# Shaping a minibinder against an Orenia anti-sigma factor

The binder covered a largely helical surface of the anti-sigma regulatory factor (Ser/Thr protein kinase) from Orenia, where nonpolar side chains lay among lysines and glutamates. All structures and outcomes here were computed, with designs judged at their predicted interfaces, and none was measured.

Target: MTSLKLPATMKNLDSMISYVLDKAKKFNLCDKKLLYKLRLVCEEVLVNIINYAYQDLNEVGYVEIACDIDTKDKKITLKFIDEGIAFNMLDYEDPDLTLPLSERKAGGLGIYIIKTIMDKIEYHREDGKNTLILIKSIANFIE

Starting minibinder, 68 residues: DDDDAGLTEEERRRKAPEVLPFVLSFLEPFLAIPDGGDDDDEETAALMRDENPERFFAGRRLLRRLQQ

Co-folded model of the target and the binder:
């Protein structure tokens, strides 16, 4: 599985997102709505890693991204690896969407977005690494 | 070098009341769009016009900065 590893900085955010989107396009996943959903998921995951994974560490932090497109099983798999502090996004609660739009907080939107777009979410913490695995069916976009 | 990098604190404060409502108003209908489908209805097509998604992503990035 090929991957991209870059310093976890906002300067590198667009390059990391483009890595995923370009790979999807290479497999003819060119639906505009799908690409924006994938971009949105990537932004939410990566910005969390950039902002929080390394905040208490005195070293250069990296994030590794893998994107696997399986046309036989009709799935896209995104894998994000960092060596920051332990963080499992699945422990967070969804935002309260019953509030009027003007009263809703932006906090918790990232996890809600990821859970709404992706079909399966796995988190692992091993050997000082966080690994987040996100799986989405692409059956509706391919034959 | 992006839009957020050029904003003064006064400009951020002025934009803050409009950013969250716009971000949420785009997000909810966008997440409701079903996967696949051959044609978009009029509401989906209007939502996805070229400028709206880019405005959403810029607004979402600005919103994160305002929360720091």
């Amino acid at each position: 599985m090929t991957s991209l590893k870059l310093p976890a900085t906002m300067k590198n955010l667009d390059s990391m997102i483009s890595y995923v989107l370009d790979k999807a396009k290479k497999f003819n996943l060119c639906d505009k709505k799908l690409l924006y959903k994938l971009r949105l998921v990537c932004e939410e995951v990566l910005v969390n890693i950039i902002n929080y994974a390394y905040q208490d560490l005195n070293e250069v932090g990296y994030v590794e991204i893998a994107c696997d497109i399986d046309t036989k099983d009709k799935k896209i798999t995104l894998k994000f690896i960092d060596e920051g502090i332990a963080f499992n996004m699945l422990d967070y609660e969804d935002p309260d969407l019953t509030l009027p739009l003007s009263e809703r907080k932006a906090g918790g939107l990232g996890i809600y977005i990821i859970k709404t777009i992706m079909d399966k979410i796995e988190y692992h913490r091993e050997d000082g690494k966080n690994t987040l695995i996100l799986i989405k069916s692409i059956a509706n976009f391919i034959e | 070098d992006d839009d957020d990098a050029g904003l003064t604190e006064e400009e951020r404060r002025r934009k803050a009341p409009e950013v969250l409502p716009f971000v949420l108003s785009f997000l909810e209908p966008f997440l409701a769009i079903p996967d696949g489908g051959d044609d978009d209805d009029e509401e989906t097509a209007a939502l996805m016009r070229d400028e709206n998604p880019e405005r959403f992503f810029a607004g979402r990035r600005l919103l994160r900065r305002l929360q720091q």

Each mutant was built on the baseline, the best design up to that point. Changed residues belong to the binder, and the residues they touched belong to the target.

## 1. Asp50Trp and Glu54Trp

In helix 3, Asp50 had no steady contact, while Glu54 hydrogen-bonded to target Tyr36. Predicted affinity following these changes turned out far lower. No reliable pose emerged, perhaps because two bulky rings were hard to accommodate in place of two acids.

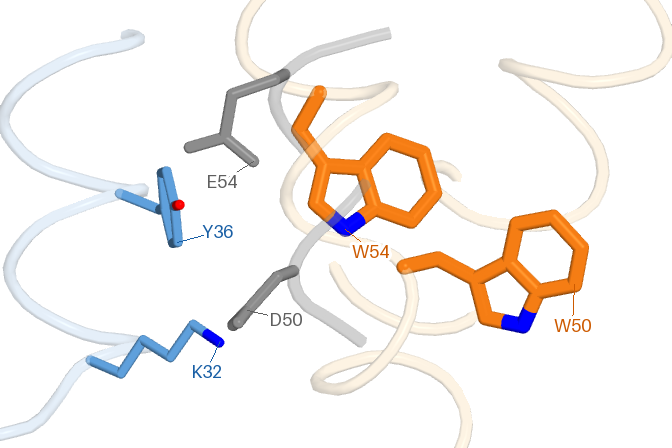
Asp50Trp and Glu54Trp on the baseline pose near target Lys32 and Tyr36, with old side chains gray, new ones orange and target residues blue. The close-ups each come from a single predicted structure, whose polar contacts are dashed; the description keeps to bonds found in a majority of the models.

## 2. Phe30Leu and Leu31Phe

In helix 1, Phe30 rested on target Tyr36, Lys37 and Leu40, and Leu31 on Tyr112, Thr116 and Ile117. With the two swapped, predicted binding was much poorer. The complex could not be modelled confidently. Since composition was unchanged, shape at each site probably mattered.

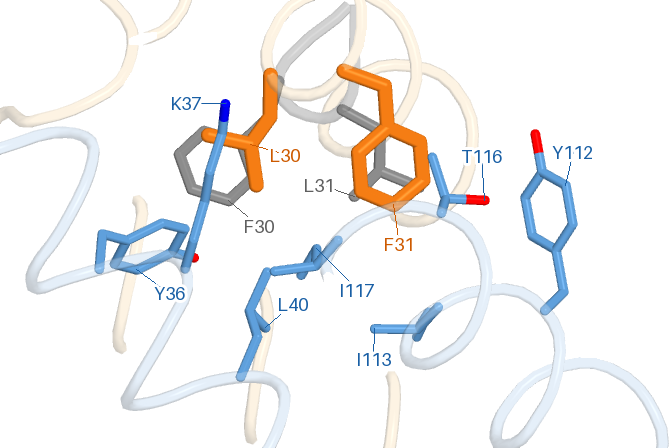
Phe30Leu and Leu31Phe with target Tyr36, Leu40, Tyr112 and Ile117.

## 3. Leu24Phe, Glu28Asp, Asp35Asn and Gln68Arg

Leu24 touched target Leu101, Glu28 had no steady partner, and Gln68 grazed Asn51. Asp35, in a loop, formed salt bridges with Lys37 and Lys136 and lay against Phe141. This mutant's predicted engagement with the target faded.

Phe24 additionally reached Arg104 and Leu109, Asp28 paired with Arg104, and Arg68 hydrogen-bonded to Asn51. Asn35 traded its salt bridges for hydrogen bonds to Lys136 and Asn140, and binder Glu54 lost its bond to Tyr36. The losses may have outweighed the gains.

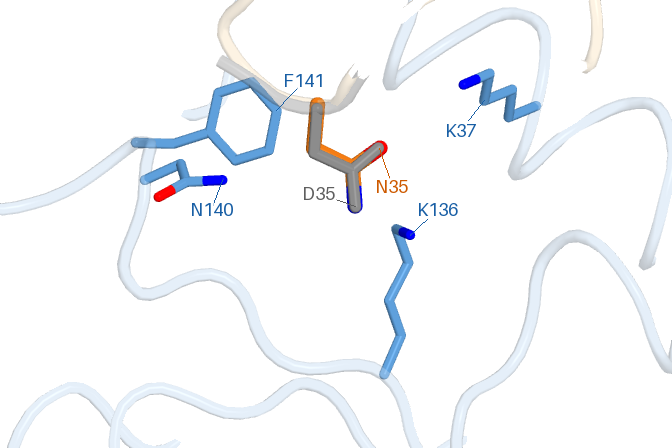
Asp35Asn with target Lys37, Lys136, Asn140 and Phe141.

## 4. Leu20Phe, Pro21Ala, Leu31Met and Phe56Asn

Leu20 and Pro21 only brushed target Arg104 and Leu101, respectively. Leu31 occupied the Tyr112 patch, and Phe56 covered Leu40. Together, the changes sharply decreased predicted affinity and left no dependable pose. Disturbing two nonpolar contacts was a plausible cause, though neither change was isolated.

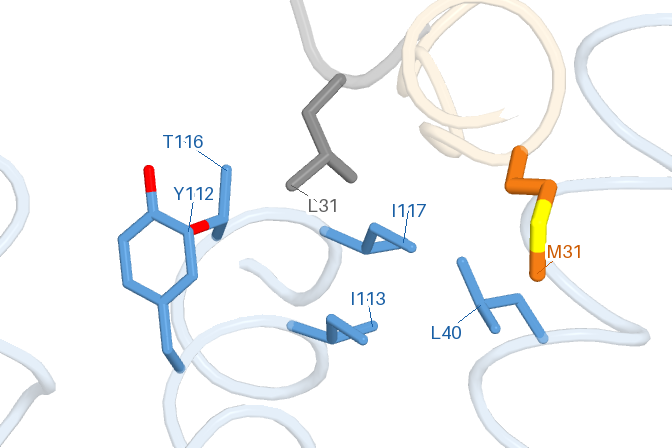
Leu31Met on the baseline pose near target Tyr112, Thr116 and Ile117.

## 5. Asp35Asn

This change alone removed the charge that paired with target Lys37 and Lys136. The mutant performed far worse than the baseline in prediction, with no confident placement. Asparagine is about the size of aspartate, so the charge probably helped hold the loop against the lysines. Why mutant 3 kept a pose with the same change was unclear.

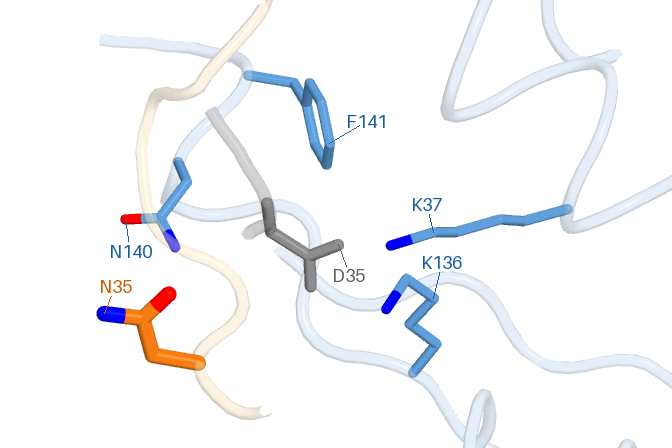
Asp35Asn on the baseline pose near target Lys37, Lys136 and Phe141.

## 6. Pro21Trp, Leu27Ile, Phe57Asn and Arg61Phe

Pro21 skimmed target Leu101, and Leu27 touched Ile113. Phe57 spanned Tyr36, Arg39, Leu40 and Glu43, while Arg61 paired with Asp14 and Glu43 close to the like-charged Arg39. Modelled binding was far worse than the baseline's, and no trustworthy pose remained. Losing the broad Phe57 contact was one possible cause among several.

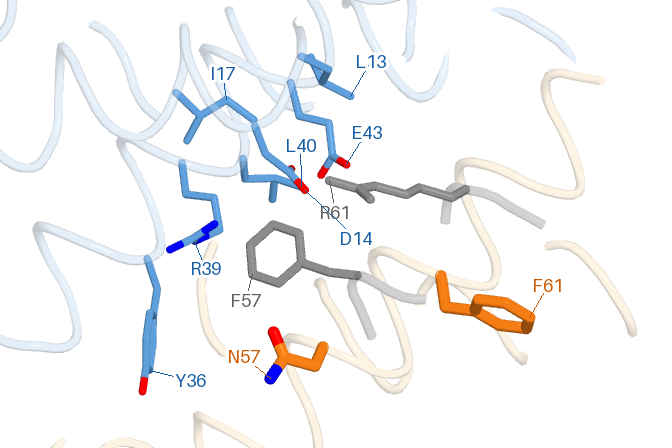
Phe57Asn and Arg61Phe with target Asp14, Tyr36, Arg39, Leu40 and Glu43.

## 7. Thr44Ile

Thr44, in helix 2, scarcely met target Lys33. Predicted affinity following Thr44Ile turned out higher, and this mutant became the baseline.

Ile44 packed against Lys33, probably because a nonpolar side chain suits lysine's hydrocarbon stem. Binder Leu20 and Arg60 also gained contacts with target Leu101 and Leu109, respectively, although binder Asp35 lost its Lys37 salt bridge.

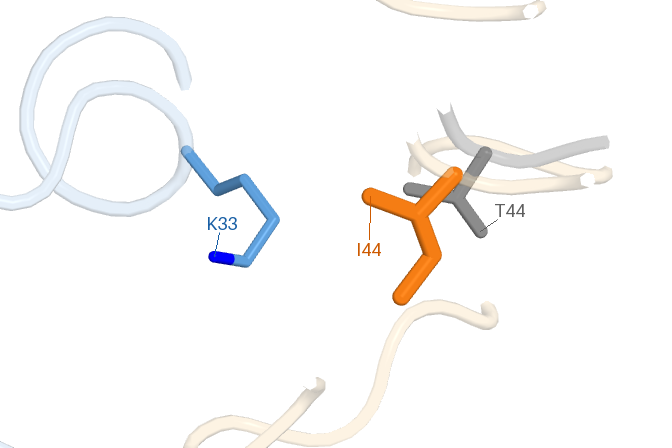
Thr44Ile beside target Lys33.

## 8. Leu63Phe

Leu63, in helix 3, made glancing contact with target Leu101. With phenylalanine there, binding was expected to be poorer. The ring settled on Ala106, and binder Met48 and Asp50 gained polar interactions with target Lys32. These added contacts did not explain the decline.

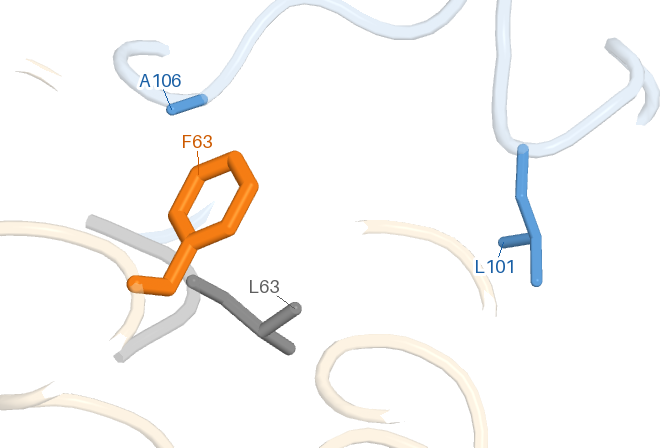
Leu63Phe with target Leu101 and Ala106.

## 9. Leu31Ile and Phe57Leu

Leu31 touched target Tyr112, Thr116 and Ile117, and Phe57 lay across Tyr36, Arg39, Leu40 and Glu43. Predicted engagement fell steeply. Ile31 retained only Thr116, and Leu57 merely grazed Tyr36 and Glu43. Despite some new helix 1 contacts, earlier branching at one site and a missing ring at the other apparently left both poorly filled.

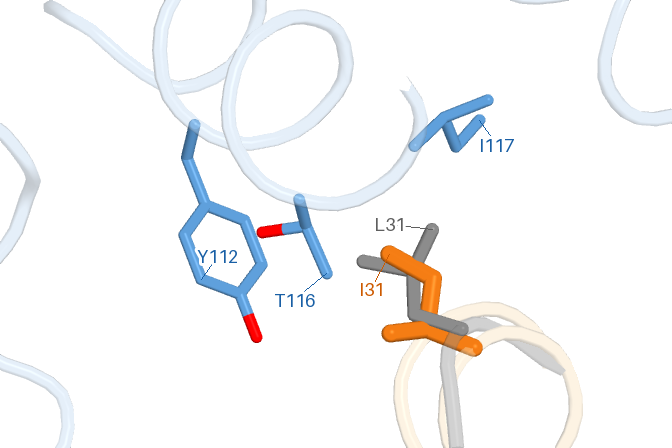
Leu31Ile with target Tyr112, Thr116 and Ile117.

## 10. Pro17Ala and Gly37Ala

Pro17, in helix 1, had no steady contact, and the loop residue Gly37 made a backbone hydrogen bond to target Lys33. The pair increased predicted affinity and was carried forward.

Ala17 still had no partner, Ala37 kept the bond, and binder Asp35 regained its salt bridge to target Lys37. Alanine may have steadied the helix, the loop or both.

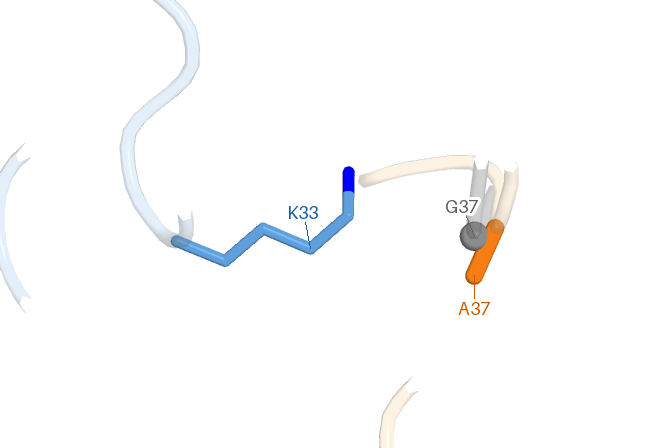
Gly37Ala beside target Lys33.

## 11. Phe30Trp, Ile33Tyr, Pro34Tyr and Met48Tyr

Phe30 contacted target Lys33, Tyr36, Lys37 and Leu40. Ile33 touched Lys33 and bonded through its backbone to Lys37, Pro34 brushed Lys33, and Met48 engaged Lys32 and Tyr36. The mutant was computed to perform far worse than the baseline.

Trp30 kept only Tyr36, while Tyr48 touched Lys33 and Tyr36. Tyr33 lost the backbone bond and, like Tyr34, made little contact. The larger rings probably prevented a close fit.

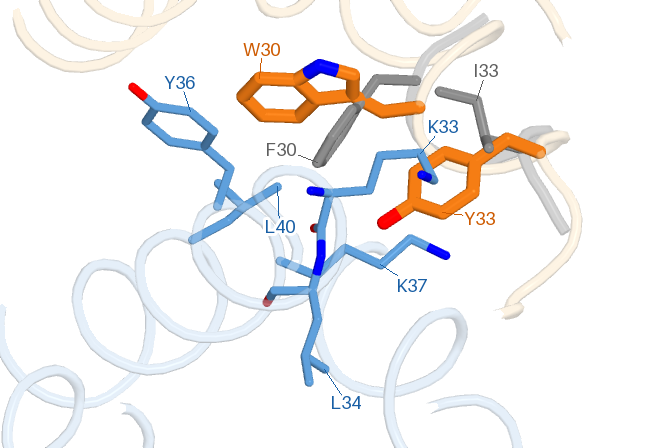
Phe30Trp and Ile33Tyr with target Lys33, Tyr36, Lys37 and Leu40.

## 12. Leu20Gln and Pro29Arg

In helix 1, Leu20 rested on target Leu101, and Pro29 had no steady partner. Predicted binding was on par with the baseline, which was retained. Gln20 only skimmed Arg104 and Ala106, Arg29 found no partner, and binder Asp50 gained a hydrogen bond to Tyr36. The Leu20 contact seemed dispensable.

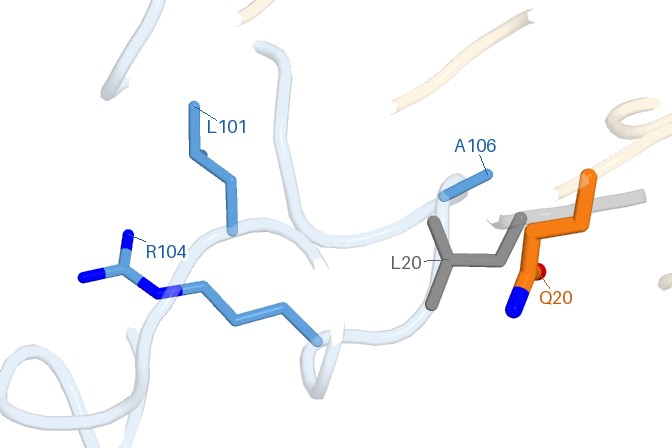
Leu20Gln with target Leu101, Arg104 and Ala106.

## 13. Phe30Leu, Leu31Met, Glu54Pro and Arg60Lys

Phe30 and Leu31 occupied the target's Tyr36 and Tyr112 patches. Glu54 paired with Arg39, and Arg60 paired with Glu44 while touching Leu109. Predicted affinity turned out far lower, without a credible pose. Altered packing or a proline within helix 3 could have been responsible.

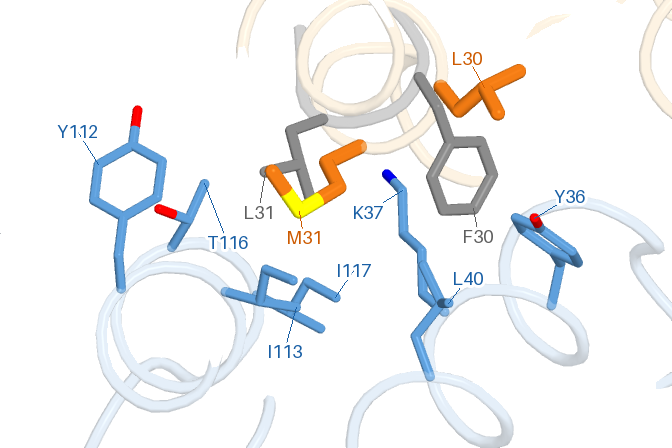
Phe30Leu and Leu31Met with target Tyr36, Leu40, Tyr112 and Ile117.

## 14. Leu20Gln, Asp50Glu, Pro53Val and Arg61Met

Leu20 touched target Leu101, Asp50 had no steady contact, and Pro53 lay on Tyr36. Arg61 paired with Asp14 and Glu43 but sat near Arg39. With these changes, binding was expected to be better, and all four entered the baseline.

Gln20 and Glu50 had no steady partners, Val53 kept Tyr36, and Met61 packed against Met10 and Val47. Binder Asp35, Asp39 and Met48 gained contacts around target Lys32 and Lys33. Nonpolar packing and relief of charge repulsion may have repaid the lost salt bridges, though no change could be credited alone.

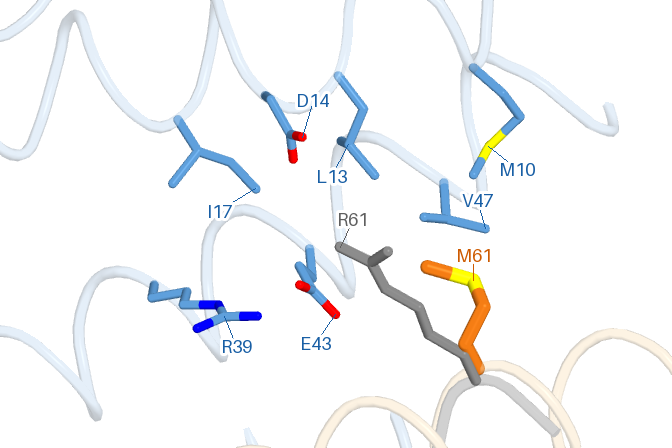
Arg61Met with target Met10, Asp14, Arg39, Glu43 and Val47.

## 15. Leu31Tyr

Leu31 still sat against target Tyr112, Thr116 and Ile117. With tyrosine there, predicted engagement dropped sharply. The ring kept these contacts and added Ile113, but binder Leu27 and Glu28 lost target Leu101, and binder Phe30 lost Lys37. The extra bulk probably shifted helix 1.

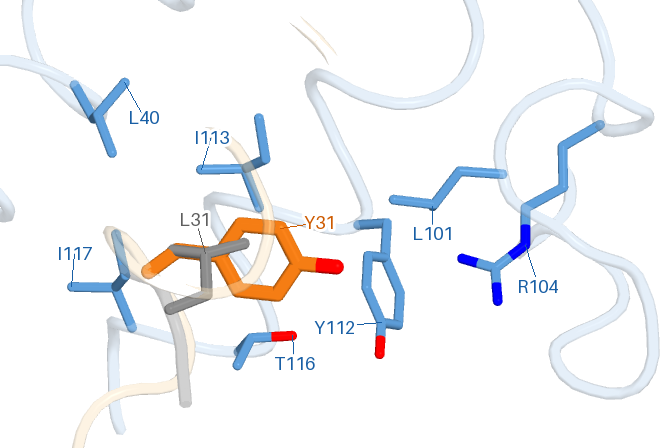
Leu31Tyr with target Leu101, Tyr112, Ile113, Thr116 and Ile117.

## 16. Leu27Met

Leu27 touched target Leu101, Leu109 and Ile113. The change left predicted affinity about the same and was not kept. Met27 exchanged Leu101 for Tyr112, and binder Glu28 gained a salt bridge to Arg104 while binder Asp35 lost one to Lys37. A flexible nonpolar chain apparently served about as well as leucine.

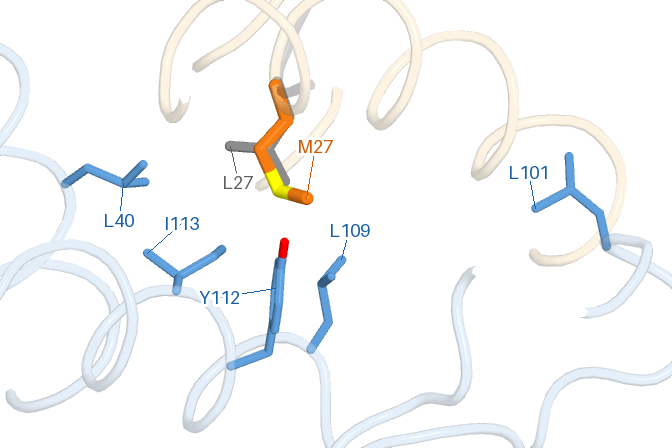
Leu27Met with target Leu101, Leu109, Tyr112 and Ile113.

## 17. Leu27Ser, Ile33Trp, Asp35Glu and Arg60Lys

Leu27 covered target Leu101, Leu109 and Ile113, and Ile33 engaged Lys33 and Lys37. Asp35 paired with Lys37 and Lys136, and Arg60 with Glu44. The mutant performed far worse in prediction and could not be placed with confidence. Charges were preserved, which suggested that lost packing or altered geometry was responsible.

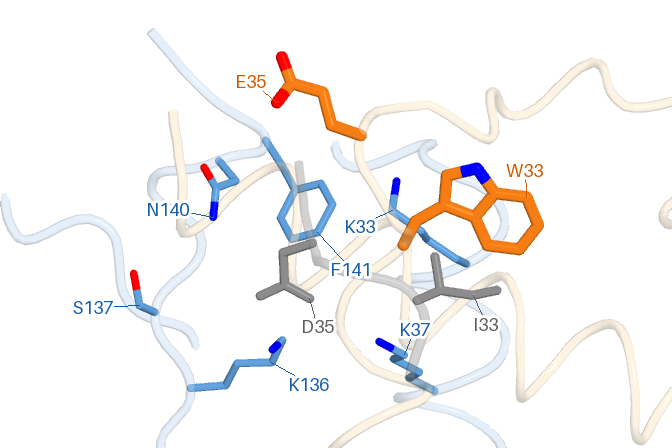
Ile33Trp and Asp35Glu on the baseline pose near target Lys33, Lys37, Lys136 and Phe141.

## What the predictions favored

Mutant 14 was the best overall, with a confidently modelled interface and far better predicted binding than the start. It carried Pro17Ala, Leu20Gln, Gly37Ala, Thr44Ile, Asp50Glu, Pro53Val and Arg61Met.

Final design: DDDDAGLTEEERRRKAAEVQPFVLSFLEPFLAIPDGADDDDEEIAALMREENVERFFAGRMLLRRLQQ

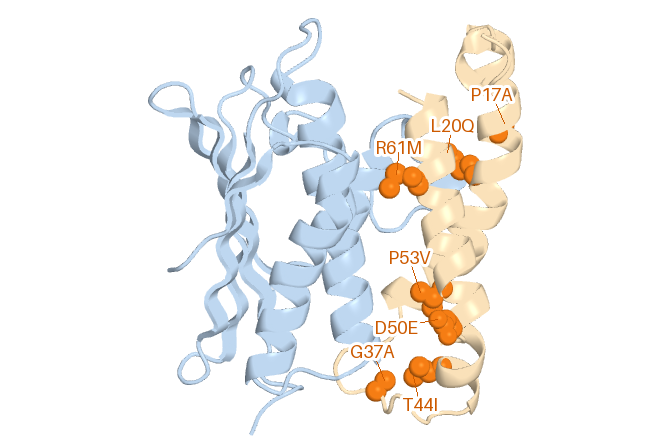
The final complex, with the target pale blue, the binder pale orange and side chains that differ from the start as orange spheres.

The predictions favored a closely fitted nonpolar face. In helix 1, binder Leu24 and Leu27 covered target Leu101 and Leu109, with methionine tolerated at 27. Phe30 lay on target Tyr36 and Lys37, and Leu31 on Tyr112, Thr116 and Ile117. In helix 3, Phe56 and Phe57 covered target Leu40. Isoleucine was preferred to threonine at binder position 44, and the best design had methionine at 61.

Around this face, the models favored an acid at binder position 35 for target Lys37 and Lys136. They also retained loop backbone bonds to target Lys33 and Lys37, and binder Arg60 and Arg64 opposite target Glu44 and Glu43.

The clearest things to avoid were neutralizing binder Asp35 and putting a ring at 31 or 63. Every mutant that replaced Phe30, Leu31 or Phe57 had far poorer predicted binding, although only Leu31Tyr was tested alone.